# Designing a nanobody against a DUF2203 protein

The target, a DUF2203 domain-containing protein from Chloroflexota: MAKIFFTLEEAQGYINWLEEEFGAIQSLQNKINELDEKIQKVESGISLNGGGPISEQISNYSNERDDIFRLVEEKIDSIHQRGILVKSIEHALVDFPSILENKEIYLCWHGGEDEILYWHEVDVGFSGRRPL

The starting nanobody: QVQLQESGGGLVQAGGSLRLSCAVSGSSVSLYVTGWYRQAPGKQREFVASITPIDNTYYRDSVKGRFTISRDNAKNTVYLQMNSLKPEDTAVYYCNAWRDPPDQDINILSYWGQGTQVTVSS

Numbering runs sequentially along each chain, without an antibody scheme. Every structure and outcome here is a computed prediction, untested by experiment.

The site spans helices, strands and loops. The target's F126 meets the binder's V33, T52, Y58, W98 and D100. Nearby, the target's E90 hydrogen-bonds with binder S110 and W112, and its H91 with binder Y37. The binder's I106, in CDR3, rests against the target's V86 and I89.

## CDR3 and the target's K87 and F126

We begin with Q104->I, which leaves the prediction essentially unchanged. Glutamine only grazes the target's K87, whereas isoleucine packs against it. That extra contact brings no evident benefit, and the starting design remains the running best.

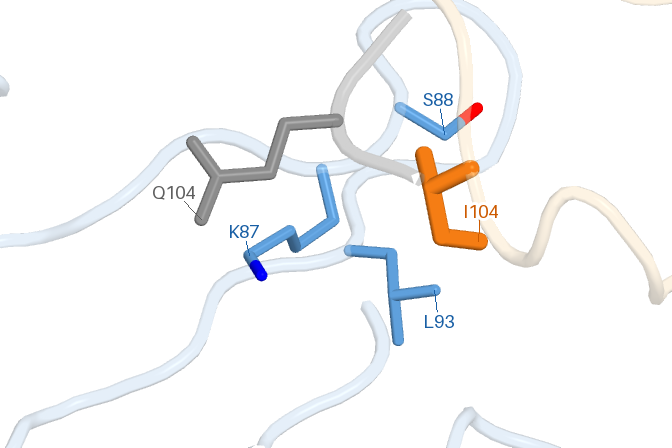
Q104->I by the target's K87, S88 and L93, with the old binder laid onto the new pose; in close-ups, old side chains are gray, new ones orange and target residues blue. Each close-up shows one of several predicted models, with close polar atoms joined by dashes; a bond that most other predictions lack is treated as absent in the text.

W98->F is disfavored by the calculation. Both rings pack against the target's H91 and F126, and binder Y37 even gains a hydrogen bond to the target's H110. Perhaps tryptophan's larger ring fills the space better, so W98 stays.

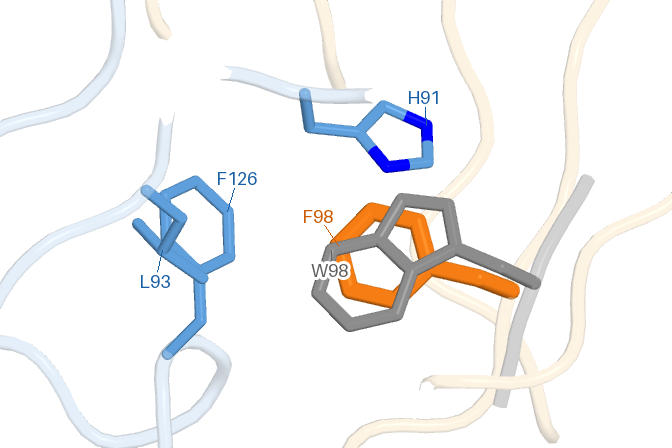
W98->F with the target's H91, L93 and F126.

Y58->K/D100->K comes out far behind in the prediction. Originally, Y58 packs on the target's Y118, F126 and R129, while D100 lies against G125 and F126 and hydrogen-bonds to F126 and S127. With lysines, the model cannot place the binder reliably. Losing the ring or the hydrogen-bond acceptor could each matter, and we cannot separate them.

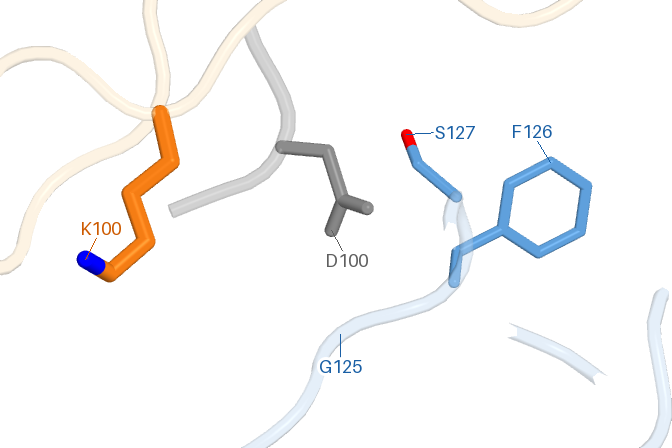
D100->K by the target's G125, F126 and S127, with the variant laid onto the earlier pose.

Q104->S makes no real difference to the calculation. Serine, like glutamine, only brushes the target's K87. With isoleucine also neutral, this position seems tolerant, and Q104 stays.

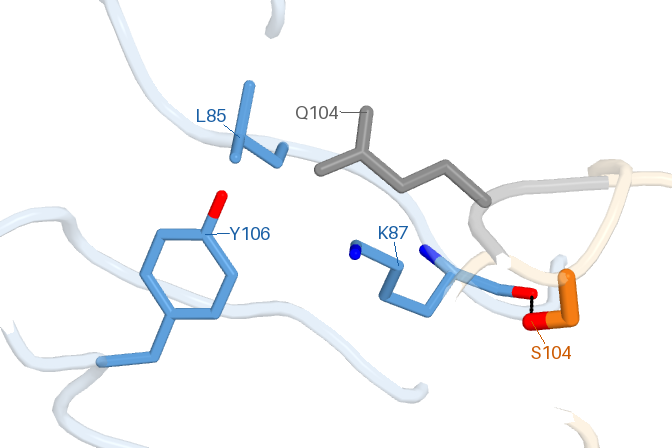
Q104->S with the target's L85, K87 and Y106.

## CDR3 along the target's I89 and E90

I108->Y is predicted to stabilize the complex and becomes the running best. Isoleucine skims the target's K87 and E90, and tyrosine skims only E90. The gains appear next door: binder I106 forms a backbone-to-backbone hydrogen bond with the target's I89, and the backbone of binder S110 bonds to E90. The ring may help by positioning the loop.

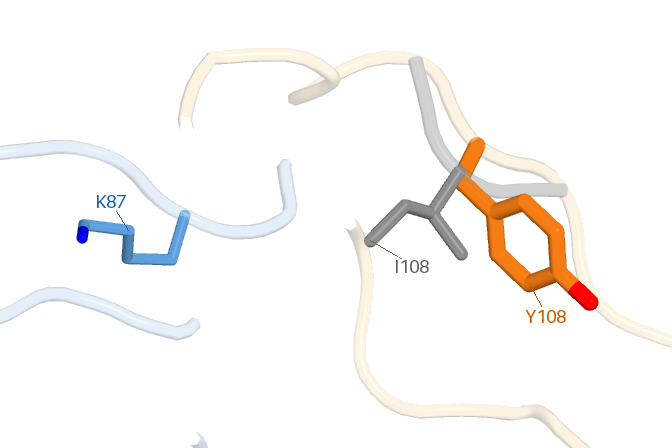
I108->Y with the target's K87.

The calculation strongly disfavors D103->L/S110->N, and we discard it. D103 has no lasting target contact, whereas S110 holds the target's E90 through side chain and backbone. The variant has no trustworthy pose. Disturbing that hold is a plausible cause, but the leucine could also upset the loop.

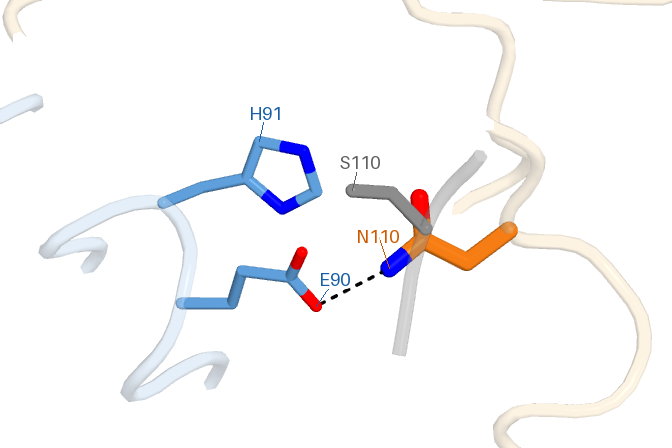
S110->N with the target's E90 and H91.

## CDR2 and the target's Y118 to R129

Y58->F comes out ahead in the prediction and is carried forward. Without its hydroxyl, the ring still packs on the target's Y118, F126 and R129. Binder N56 and D61 gain hydrogen bonds to the backbones of the target's R129 and D114, respectively, and binder P102 meets the target's D123. A purely nonpolar ring may let these surfaces settle together.

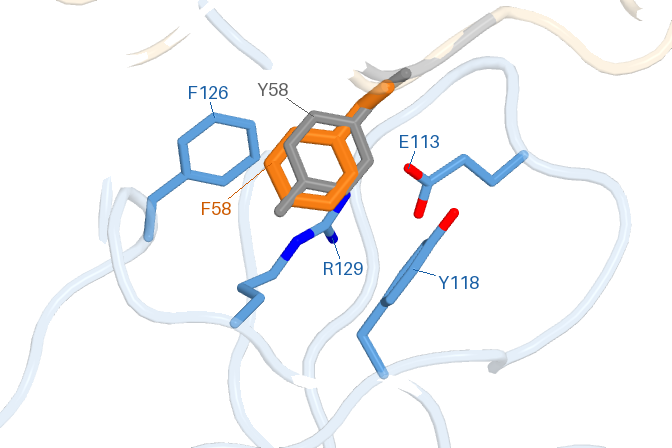
Y58->F with the target's E113, Y118, F126 and R129.

F58->L/N96->L is predicted to destabilize the complex severely. L58 leaves the ring's three partners for the target's H110 and E113, and binder N56 and D61 lose hydrogen bonds to the target's S127 and D114. Position 96, lightly touching the target's E90 and H91 before, now just reaches H91. New packing by binder V33 and L109 does not compensate, and this trial alone cannot divide the blame.

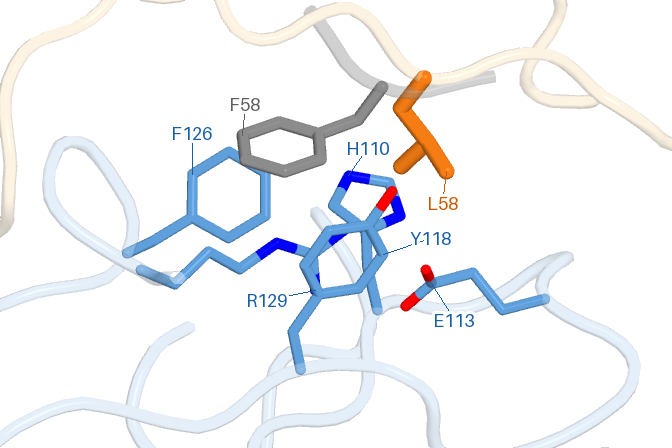
F58->L with the target's H110, E113, Y118, F126 and R129.

With F58->Y/L109->P, the design falls behind in the prediction. Position 58 keeps its partners, and proline grazes the target's E90 just as leucine does. Restoring the hydroxyl undoes an earlier gain and may suffice to explain this, leaving proline's effect uncertain.

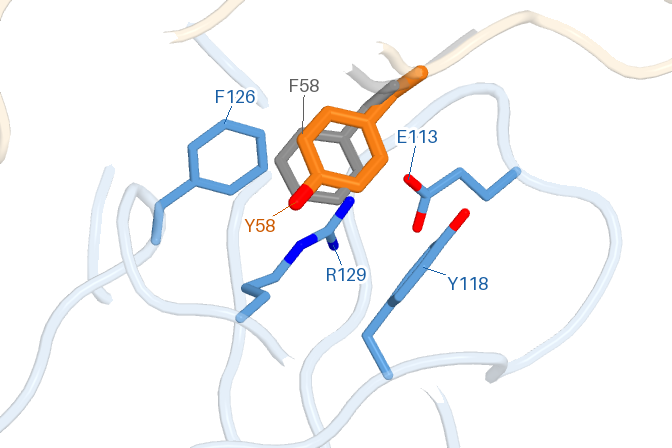
F58->Y with the target's E113, Y118, F126 and R129.

F58->L alone is heavily disfavored by the calculation. Leucine again trades the target's Y118, F126 and R129 for H110 and E113, while binder T52 and N56 lose contacts with the target's S127, and binder D61 its bond to D114. So this substitution does the damage even without N96->L. Being hydrophobic seems insufficient here without a flat aromatic face, and F58 stays.

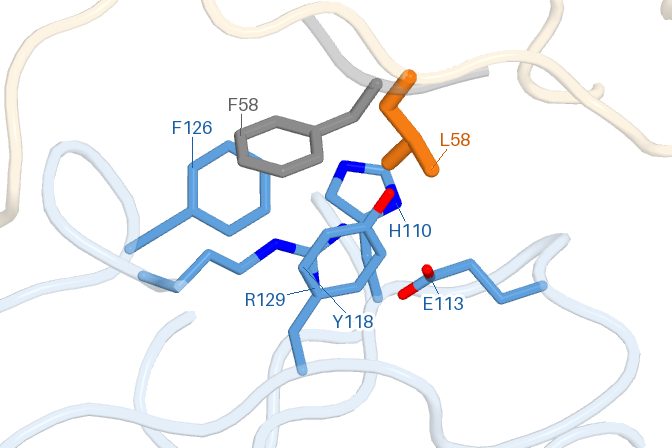
F58->L alone, with the target's H110, E113, Y118, F126 and R129.

## CDR3 and the target's helix at F69 and I76

The calculation favors L31->D/N107->F, giving a new running best. Position 31, in CDR1, makes no persistent target contact either way. N107 only brushes the target's I89, but F107 packs on F69, I76 and I89, and binder I106 now reaches I76 too. Covering this hydrophobic patch is the likelier explanation, though neither substitution is tested alone.

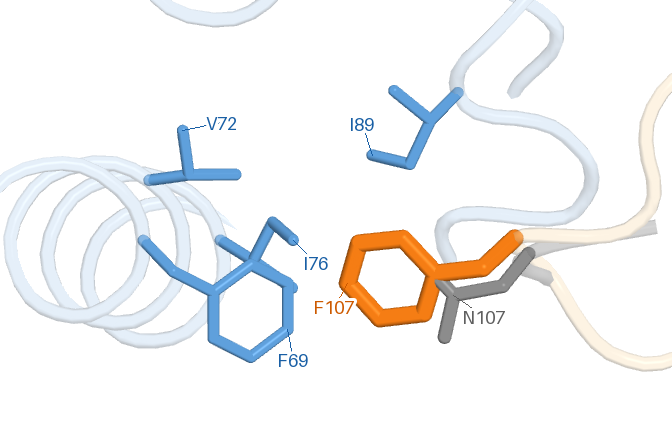
N107->F with the target's F69, V72, I76 and I89.

D105->G/I106->V is predicted to destabilize the complex. Glycine grazes the target's V86 and K87, where aspartate has no steady partner. The shorter valine keeps V86 and I89 and adds S88, but loses I76, K87 and the backbone bond to I89. Binder F107 also leaves the helix, and S110 loses its backbone bond. Reduced reach or greater flexibility could be responsible, and neither substitution is kept.

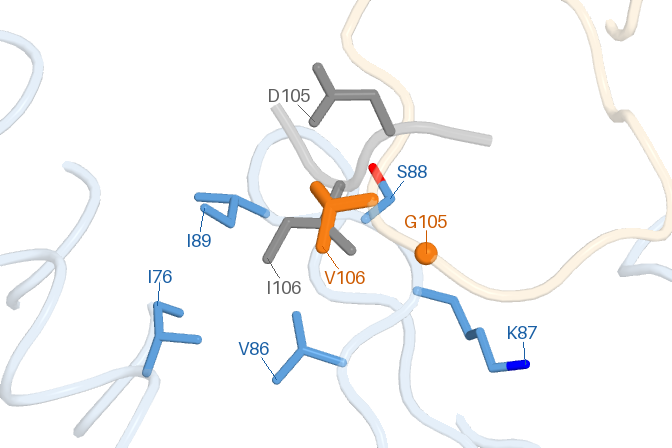
D105->G/I106->V with the target's I76, V86, K87, S88 and I89.

## CDR2 beside the target's S127

I54->V/Y59->T comes out behind in the prediction. Position 54 goes from skimming the target's S127 and G128 to skimming only S127, and position 59 loses its faint contact with the target's E113. Such marginal contacts do little to explain the result.

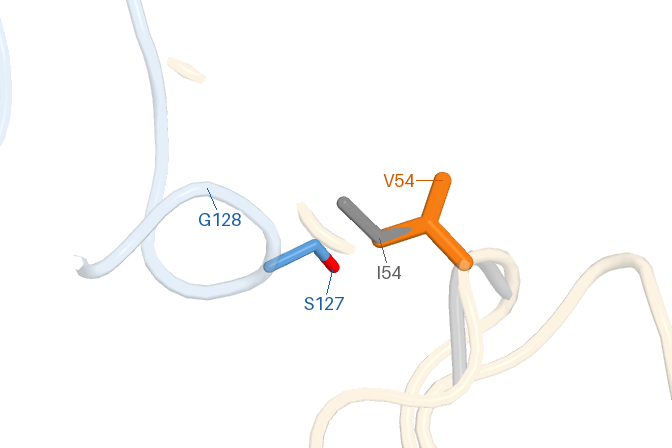
I54->V with the target's S127 and G128.

For I54->G, the calculation is about level, so the running best stands. Glycine gives up the light contacts with the target's S127 and G128 at no apparent cost. That points toward Y59->T in the previous trial, without proving it.

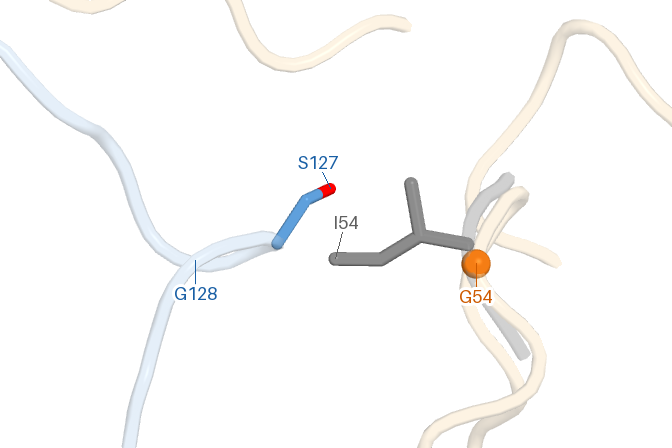
I54->G with the target's S127 and G128.

## CDR3 between the target's helix and H91

S110->Q is disfavored by the calculation. Glutamine packs on the target's E90 and hydrogen-bonds to both E90 and H91, yet the backbone bond to E90 disappears. Binder I106 loses the target's I76, and F107 loses F69 and I76. A larger side chain may displace the loop, which would also fit the earlier variant containing N110. Serine stays.

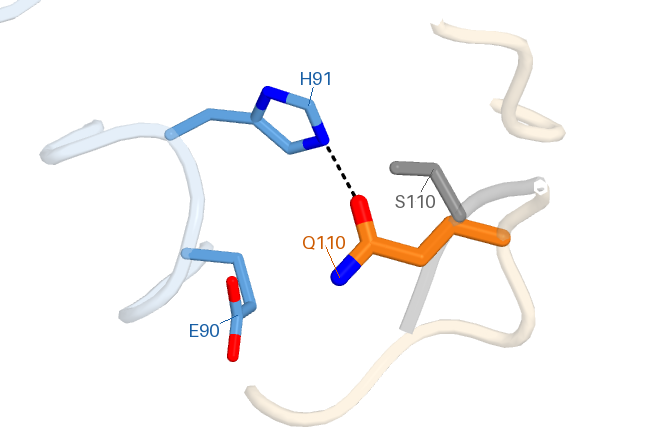
S110->Q with the target's E90 and H91.

F107->Y neither gains nor loses appreciably in the prediction. Tyrosine keeps the target's F69 and I89, although both it and binder I106 lose I76. Either ring seems to serve this patch, and we keep F107.

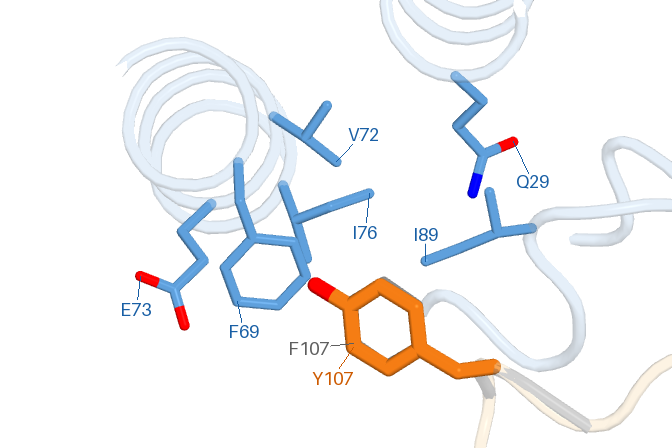
F107->Y with the target's Q29, F69, V72, E73, I76 and I89.

The prediction also holds steady for Y108->F. Where tyrosine grazes the target's E90, phenylalanine packs on S88 and H91, and binder F107 adds the target's V72. The hydroxyl appears dispensable, but the added contacts bring no advantage, so Y108 remains.

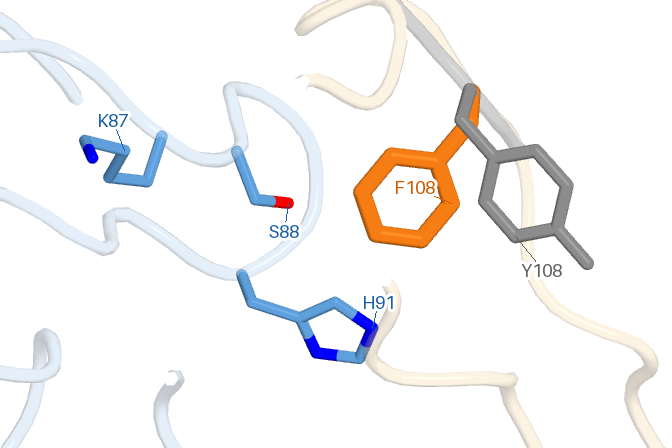
Y108->F with the target's K87, S88 and H91.

## What this target wants

The best design overall carries L31->D/Y58->F/N107->F/I108->Y and comes out far ahead of the start in the prediction, with a confidently modelled interface.

Its sequence: QVQLQESGGGLVQAGGSLRLSCAVSGSSVSDYVTGWYRQAPGKQREFVASITPIDNTFYRDSVKGRFTISRDNAKNTVYLQMNSLKPEDTAVYYCNAWRDPPDQDIFYLSYWGQGTQVTVSS

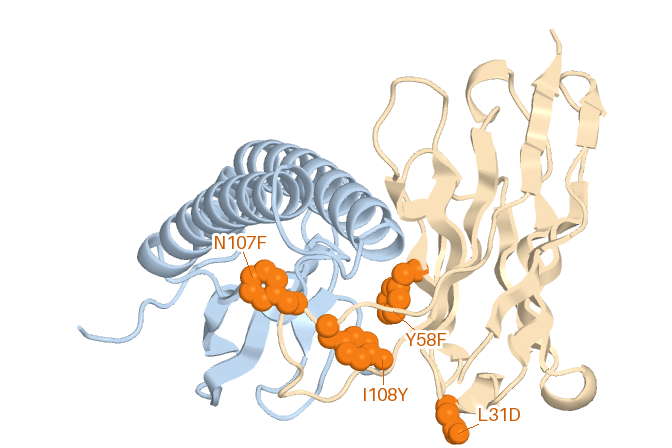
The final complex, with the target pale blue, the binder pale orange and side chains that differ from the start as orange spheres.

Around the target's F126, the predictions favor aromatic binder residues: phenylalanine at 58 and tryptophan at 98. Binder N56 and D100 supply hydrogen bonds to the same target loop, while framework residues Y37, Q44, R45 and W112 provide polar contacts that go untested.

In CDR3, the predictions favor keeping I106 against the target's strand, an aromatic ring at 107 over the target's F69 and I89, another at 108, and a small serine at 110 beside the target's E90. Binder positions 54 and 104 appear tolerant.

The calculations argue against leucine at 58, a smaller ring at 98, a longer side chain at 110, paired lysines at 58 and 100, and trimming 105 and 106 together. Additional contacts alone are not enough: the favored designs preserve the aromatic packing and the backbone hydrogen bonds together.